Mutating a minibinder against an IPExxxVDY family protein

The target is an IPExxxVDY family protein from Bacteroidota, possibly a single domain of it: MATRKKITRFSLEIPDDEITYSVFGLVTSEPDYRLSFSLNKKLKINLRRHDPIEITGPDGEKIQFSRFTDLSDHPAEFYTLAGNRTGKRLLSRKYNQVDYLFLKGGTRGSEGFNKLLASLRNLEGITAVFHIKETEINIDSILPH

The starting binder has 63 residues: MEEEMRDILDEFFEEFNNAPKSQKAAVVEKYIERFKELMKKNGYSEAVEDAISFLEELKEEAQ

Predicted structure:
């Protein structure tokens, strides 16, 4: 459940826990299924293909970007891997050198951030890893709804 | 072709992840054959060849 969602009626709501996000840009020539597999092994998580991210292009066409998610421990800890490129289209144009966006969310804060960053940089086939500030991308467009 | 390849890969990961260690190599070989049949049916695809290469790597690790 992302920070999304809006608050429902107070008498029927359980207050949302504070969710923090760590976002990374991955530079690699690996196809999405290879990268997802490598992430699962390295991080001991279970990314599975999810409905793609869909946006509307300048000419009104629908553009889809691949998405994988692990929601098995949501909201304590969850993950999204999103493709940043489809053809010449970019999901985040600010990060035009990034091939994938990888997001970790959870209520446990950013504990283990440096370990996660080091693990990502140690993946075979990864050329570079960027830490992306959550204010620099549209997290809601990446999160599974 | 790519949609069909994607569906086959999703089936593979489900079966591979659930298989006991002693059967993982057999699961990989099964899906290598499925991709080869896909190319016989639909013609050559570099993307499918890349998927086969990935599966061959997994087979070596599982043996």
């Amino acid at each position: 459940m992302a920070t999304r969602k809006k608050i429902t009626r107070f008498s029927l709501e359980i207050p949302d826990d504070e969710i923090t996000y760590s976002v990374f840009g991955l530079v690699t020539s690996e196809p999405d299924y290879r990268l997802s597999f490598s992430l699962n092994k390295k991080l001991k998580i279970n990314l599975r293909r999810h409905d793609p991210i869909e946006i509307t292009g300048p000419d009104g066409e629908k553009i889809q970007f691949s998405r994988f998610t692990d929601l098995s421990d949501h909201p304590a800890e969850f993950y999204t891997l999103a493709g940043n490129r489809t053809g010449k289209r970019l999901l985040s144009r600010k990060y035009n050198q990034v091939d994938y966006l990888f997001l970790k969310g959870g209520t446990r804060g950013s504990e283990g951030f440096n370990k996660l960053l080091a693990s990502l940089r140690n993946l075979e086939g990864i050329t570079a890893v960027f830490h992306i500030k959550e204010t620099e991308i549209n997290i809601d467009s990446i999160l599974p709804h | 072709m790519e949609e069909e390849m994607r569906d086959i890969l999703d089936e593979f990961f489900e079966e591979f992840n659930n298989a006991p260690k002693s059967q993982k190599a057999a699961v990989v070989e099964k899906y290598i054959e499925r991709f080869k049949e896909l190319m016989k049916k639909n013609g050559y695809s570099e993307a499918v060849e890349d998927a086969i290469s990935f599966l061959e790597e997994l087979k070596e690790e599982a043996q």

The site centres on a target helix that exposes two aromatic rings, Tyr33 and Phe37, and two positive charges, Arg34 and Lys41. A neighbouring loop adds Arg48 and Arg49. Using its first and third helices, the binder covers the rings with Leu9, Phe13, Phe54 and Leu58, and pairs the charges with Asp10, Glu14, Glu57 and Glu61. Nothing here is measured in a laboratory: every structure and outcome is computed.

Step 1. Mutations L9Y and E14W are predicted to underperform the starting design by far. Binder Leu9 normally rests against target Tyr33, and binder Glu14 forms a salt bridge with target Arg48. The variant cannot be placed reliably, perhaps because it adds two bulky rings while removing a charge pair.

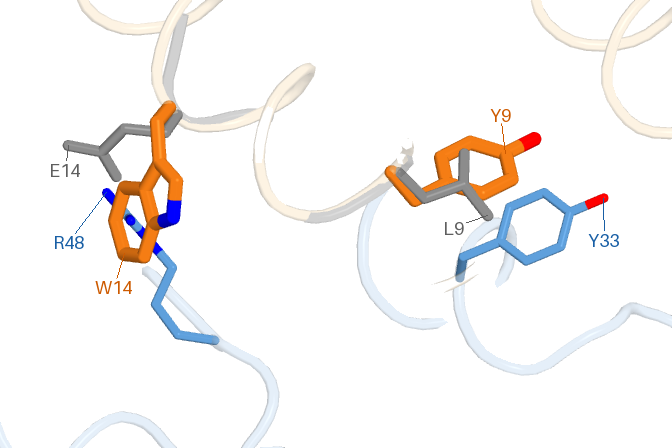
L9Y and E14W near target Tyr33 and Arg48, overlaid on the earlier pose, with old side chains gray, new ones orange and target residues blue. These views use one predicted model apiece and draw its polar contacts as dashes; some don't hold up in repeat predictions, and the text doesn't count them.

Step 2. For D50E and L58G, the predicted consequence for complex formation is a large loss. Binder Glu50 reaches target Arg34 to form a salt bridge, but also approaches the target's negative Glu30. Gly58 gives up leucine's contact with target Phe37, and binder Phe13 loses target Tyr33. Glycine may also loosen the helix.

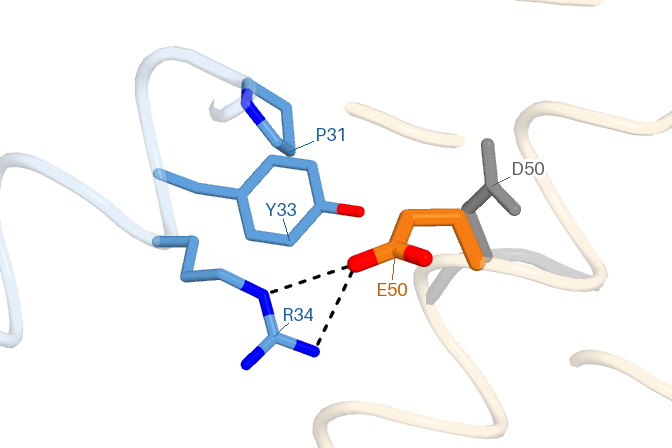
D50E beside target Pro31, Tyr33 and Arg34.

Step 3. The predicted affinity conferred by F54N and E61G falls far below that of the running best. The binder loses a ring lying across target Tyr33, Arg34 and Phe37, along with its salt bridge to target Lys41. No dependable binding mode emerges, and either loss could be responsible.

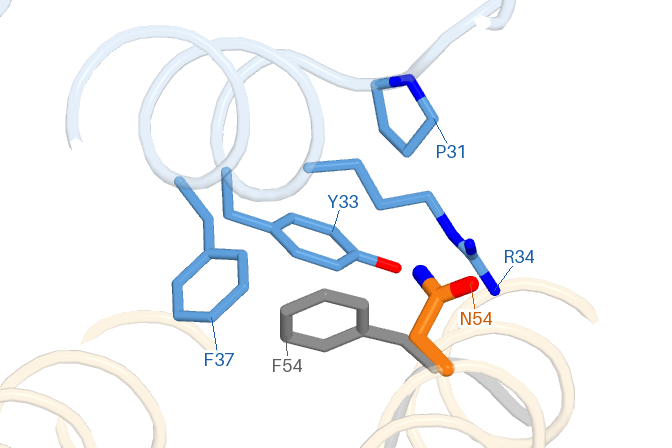
F54N overlaid on the earlier pose, with target Pro31, Tyr33, Arg34 and Phe37.

Step 4. The set L9Y, E14N and A51R is expected to underperform the running best. Binder Tyr9 still meets target Tyr33, but binder Phe13 no longer does. Asn14 offers target Arg48 a hydrogen bond in place of a salt bridge. Arg51 keeps the binder's backbone hydrogen bond to Tyr33 and adds packing, yet brings positive charge near target Arg49. Poorer charge matching is a plausible cause.

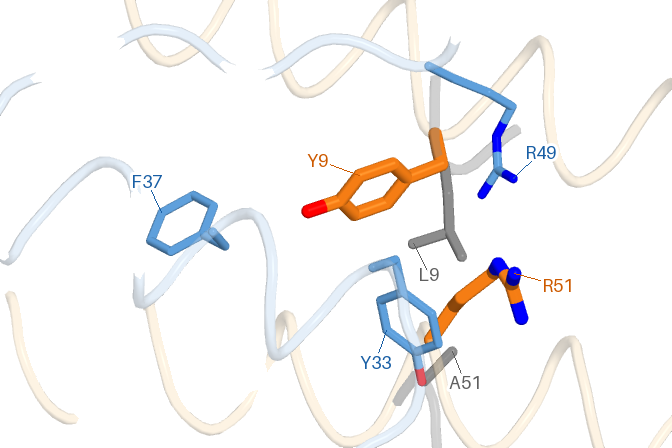
A51R and L9Y with target Tyr33, Phe37 and Arg49.

Step 5. R6E, E14Y and L58W bring a large loss in modelled binding, leaving the binder's position uncertain. Glu6 should in principle suit target Arg49, but the binder also surrenders its salt bridge to target Arg48 and must fit a tryptophan beside target Phe37.

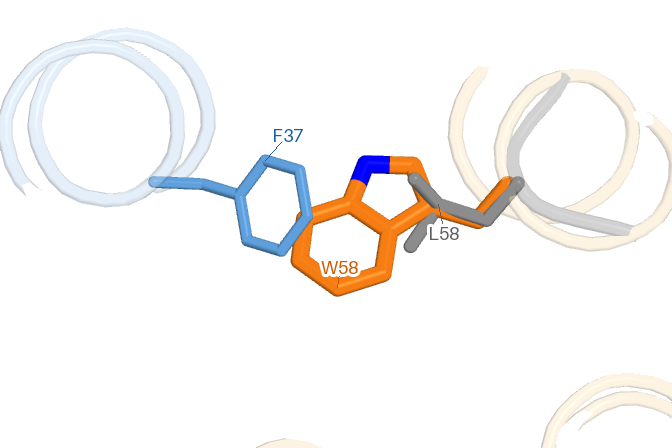
L58W overlaid on the earlier pose beside target Phe37.

Step 6. The predicted affinity conferred by R6Y, D7S and N17F exceeds that of the running best. Binder Arg6 sits against the similarly charged target Arg49. Tyr6 keeps that contact without the repulsion, leans on target Asp32 and Tyr33, and hydrogen-bonds to Asp32. Binder Ser7 only grazes Arg49 and Phe17 has no consistent partner, so tyrosine is the likeliest contributor, though it is not tested alone. All three mutations carry forward.

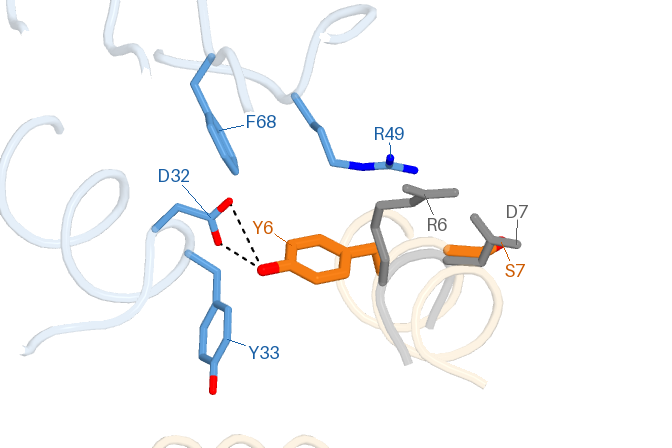
R6Y and D7S with target Asp32, Tyr33, Arg49 and Phe68.

Step 7. Y6F with F54M is computed to underperform the running best by a wide margin, with no trustworthy placement. Binder Phe6 lacks a hydroxyl to offer target Asp32, while flexible Met54 replaces the flat ring against target Tyr33 and Phe37. Both changes look conservative, but either may remove something the site needs.

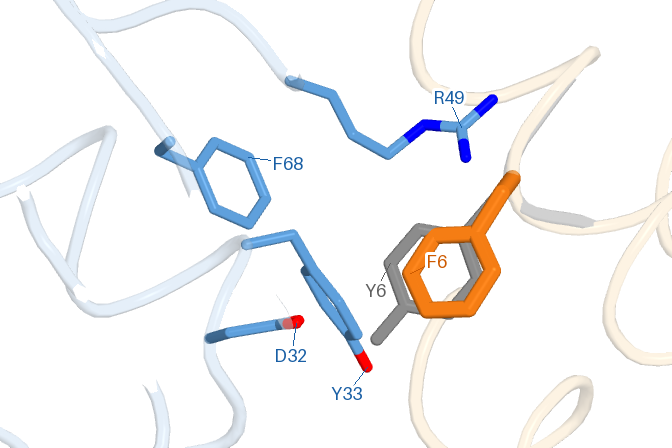
Y6F overlaid on the earlier pose, with target Asp32, Tyr33, Arg49 and Phe68.

Step 8. For Y6S, E14R and L58M, the expected consequence is a large loss of binding. The new contacts are uncertain. Serine is probably too short to span target Asp32, Tyr33 and Arg49, and binder Arg14 would turn attraction to target Arg48 into repulsion. Met58's effect near target Phe37 cannot be separated out.

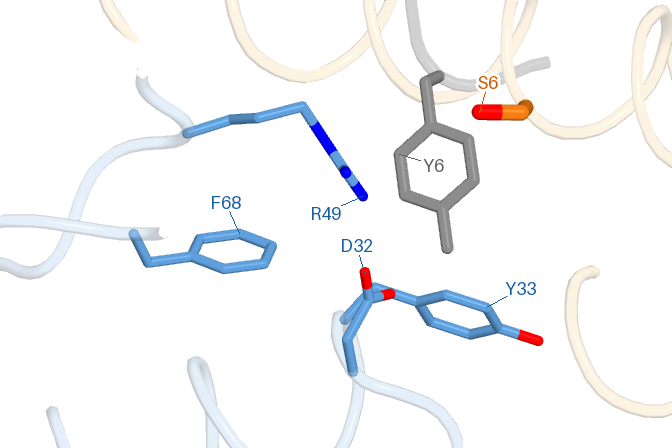
Y6S with target Asp32, Tyr33, Arg49 and Phe68.

Step 9. With A25V and D50E, modelled affinity surpasses that of the running best. Where binder Asp50 only brushes target Tyr33 and Arg34, the longer Glu50 settles against target Pro31. Val25, in the binder's second helix, has no lasting target contact, so any benefit is presumably indirect. Both are kept. The result also points to L58G as the likelier problem in step 2.

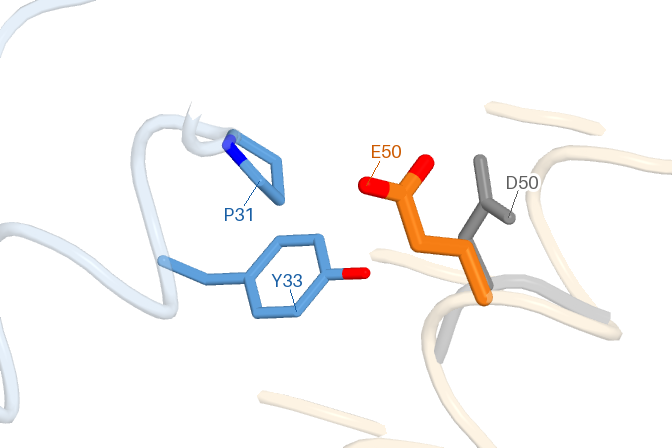
D50E beside target Pro31 and Tyr33.

Step 10. L58S and A62L are predicted to outperform the running best. Binder Ser58 hardly reaches target Phe37, and Leu62, like the alanine it replaces, has no regular target partner. The new contacts arise elsewhere: binder Phe12 meets Phe37, and binder Phe13 gains target Ser36 and Arg48. A smaller residue at 58 may let the first helix seat more closely, although Leu62 could contribute too. Both join the running best.

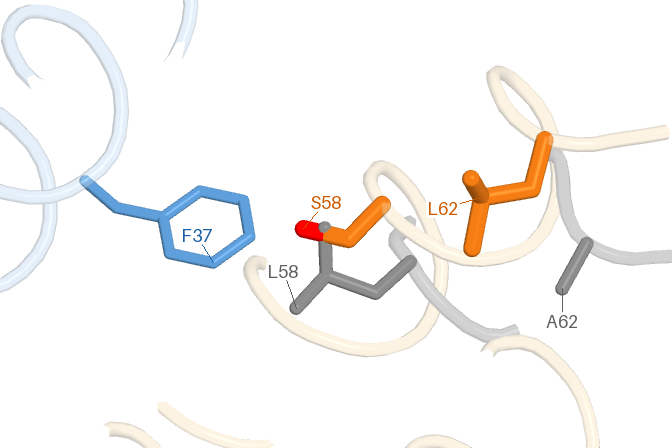
L58S and A62L with target Phe37.

Step 11. Y6F and E61D produce a large loss in predicted complex formation, and no convincing docked arrangement. The binder again lacks its hydroxyl for target Asp32, and the shorter Asp61 may struggle to reach target Lys41. This second setback with Y6F suggests that the hydroxyl matters.

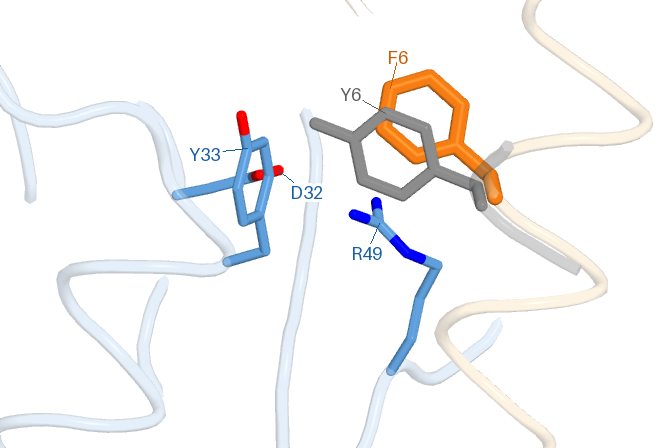
Y6F with target Asp32, Tyr33 and Arg49.

Step 12. The computed affinity conferred by Y6L and F12M trails far behind that of the running best. Binder Leu6 cannot reproduce the hydrogen bond to target Asp32, and Met12 removes a ring from target Phe37. The geometry is unresolved, but hydrophobic character alone seems insufficient at one or both positions.

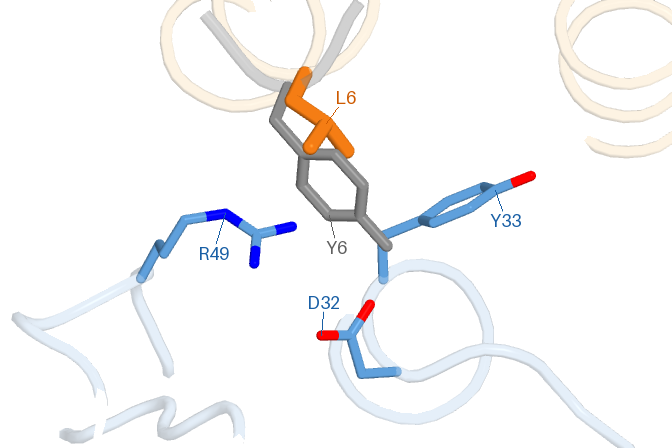
Y6L with target Asp32, Tyr33 and Arg49.

Step 13. M5T with S58L is expected to underperform the running best heavily. Binder Leu58 regains target Phe37, but binder Phe12 loses it, and Tyr6 parts from target Asp32. This supports the idea that bulk at 58 hinders close seating of the first helix. However, Thr5 loses a faint contact with target Tyr33 and suits helices less well than methionine, so it may share the blame.

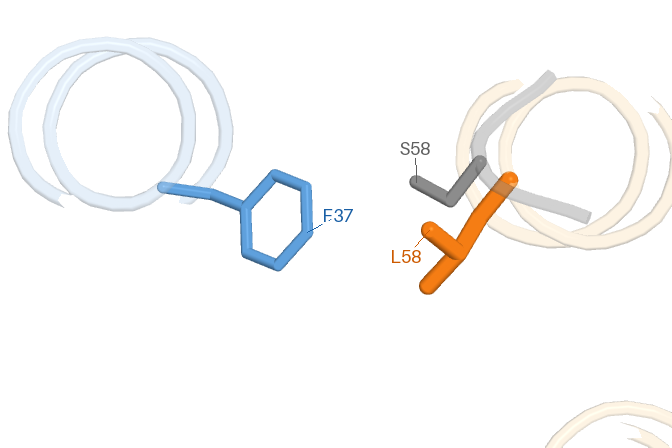
S58L beside target Phe37.

Step 14. For Y6S and F54Y, the modelled consequence is a large loss of binding, without a well-defined complex. Serine removes the binder's ring from target Asp32, Tyr33 and Arg49. Tyr54 adds a hydroxyl that may be costly to bury near target Phe37, though Y6S alone might explain the result.

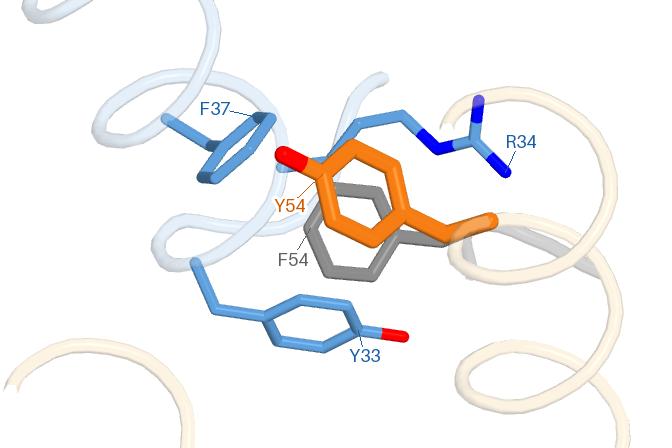
F54Y overlaid on the earlier pose, with target Tyr33, Arg34 and Phe37.

Step 15. With F17W and E57G, predicted affinity drops far below that of the running best. Binder Phe17 by now rests on target Asn46, and binder Glu57 pairs with target Arg34. The variant's contacts cannot be read reliably, but crowding by tryptophan, the missing salt bridge and a helix weakened by glycine are all possible causes.

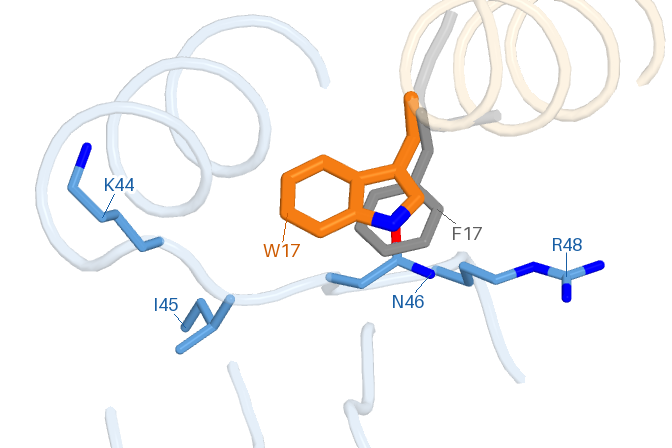
F17W with target Lys44, Ile45, Asn46 and Arg48.

Step 16. F12I, F54Q and S58M are computed to underperform the running best by far, leaving no credible pose. All three binder positions border target Phe37. Removing two rings while restoring bulk at 58 probably dismantles the packing around it.

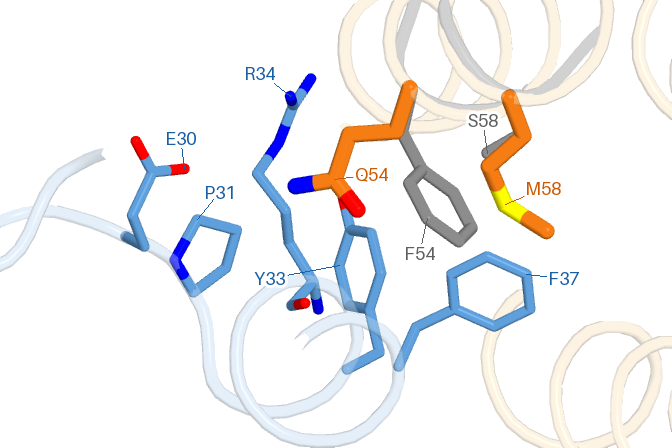
F54Q and S58M overlaid on the earlier pose, with target residues including Tyr33, Arg34 and Phe37.

The overall best is the design from step 10, predicted to bind far better than the start. It carries R6Y, D7S, N17F, A25V, D50E, L58S and A62L: MEEEMYSILDEFFEEFFNAPKSQKVAVVEKYIERFKELMKKNGYSEAVEEAISFLEESKEELQ

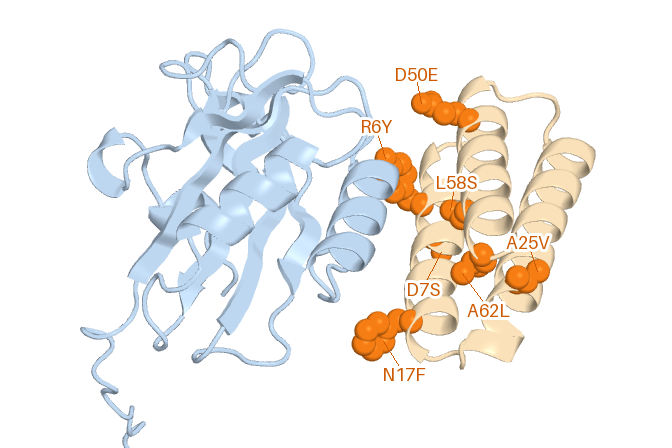
The final complex, with the target pale blue, the binder pale orange and side chains that differ from the start as orange spheres.

The predictions favor an aromatic centre with an acidic rim. Binder Phe12, Phe13, Phe16 and Phe54, helped by Leu9 and Ala51, cover the patch formed by target Tyr33 and Phe37. Binder position 6 is best served by tyrosine, which offers both packing and a hydrogen bond to target Asp32. Around them, binder Asp10, Glu14, Glu57 and Glu61 pair with target Arg49, Arg48, Arg34 and Lys41, respectively. At binder position 58, a small serine appears to leave useful room.

Because the mutations come in groups, individual preferences remain inferences. On that basis, the predictions argue against replacing the central rings, removing the paired acids, putting positive charge near the target's arginines, adding bulk at 58, or introducing glycine into the third helix.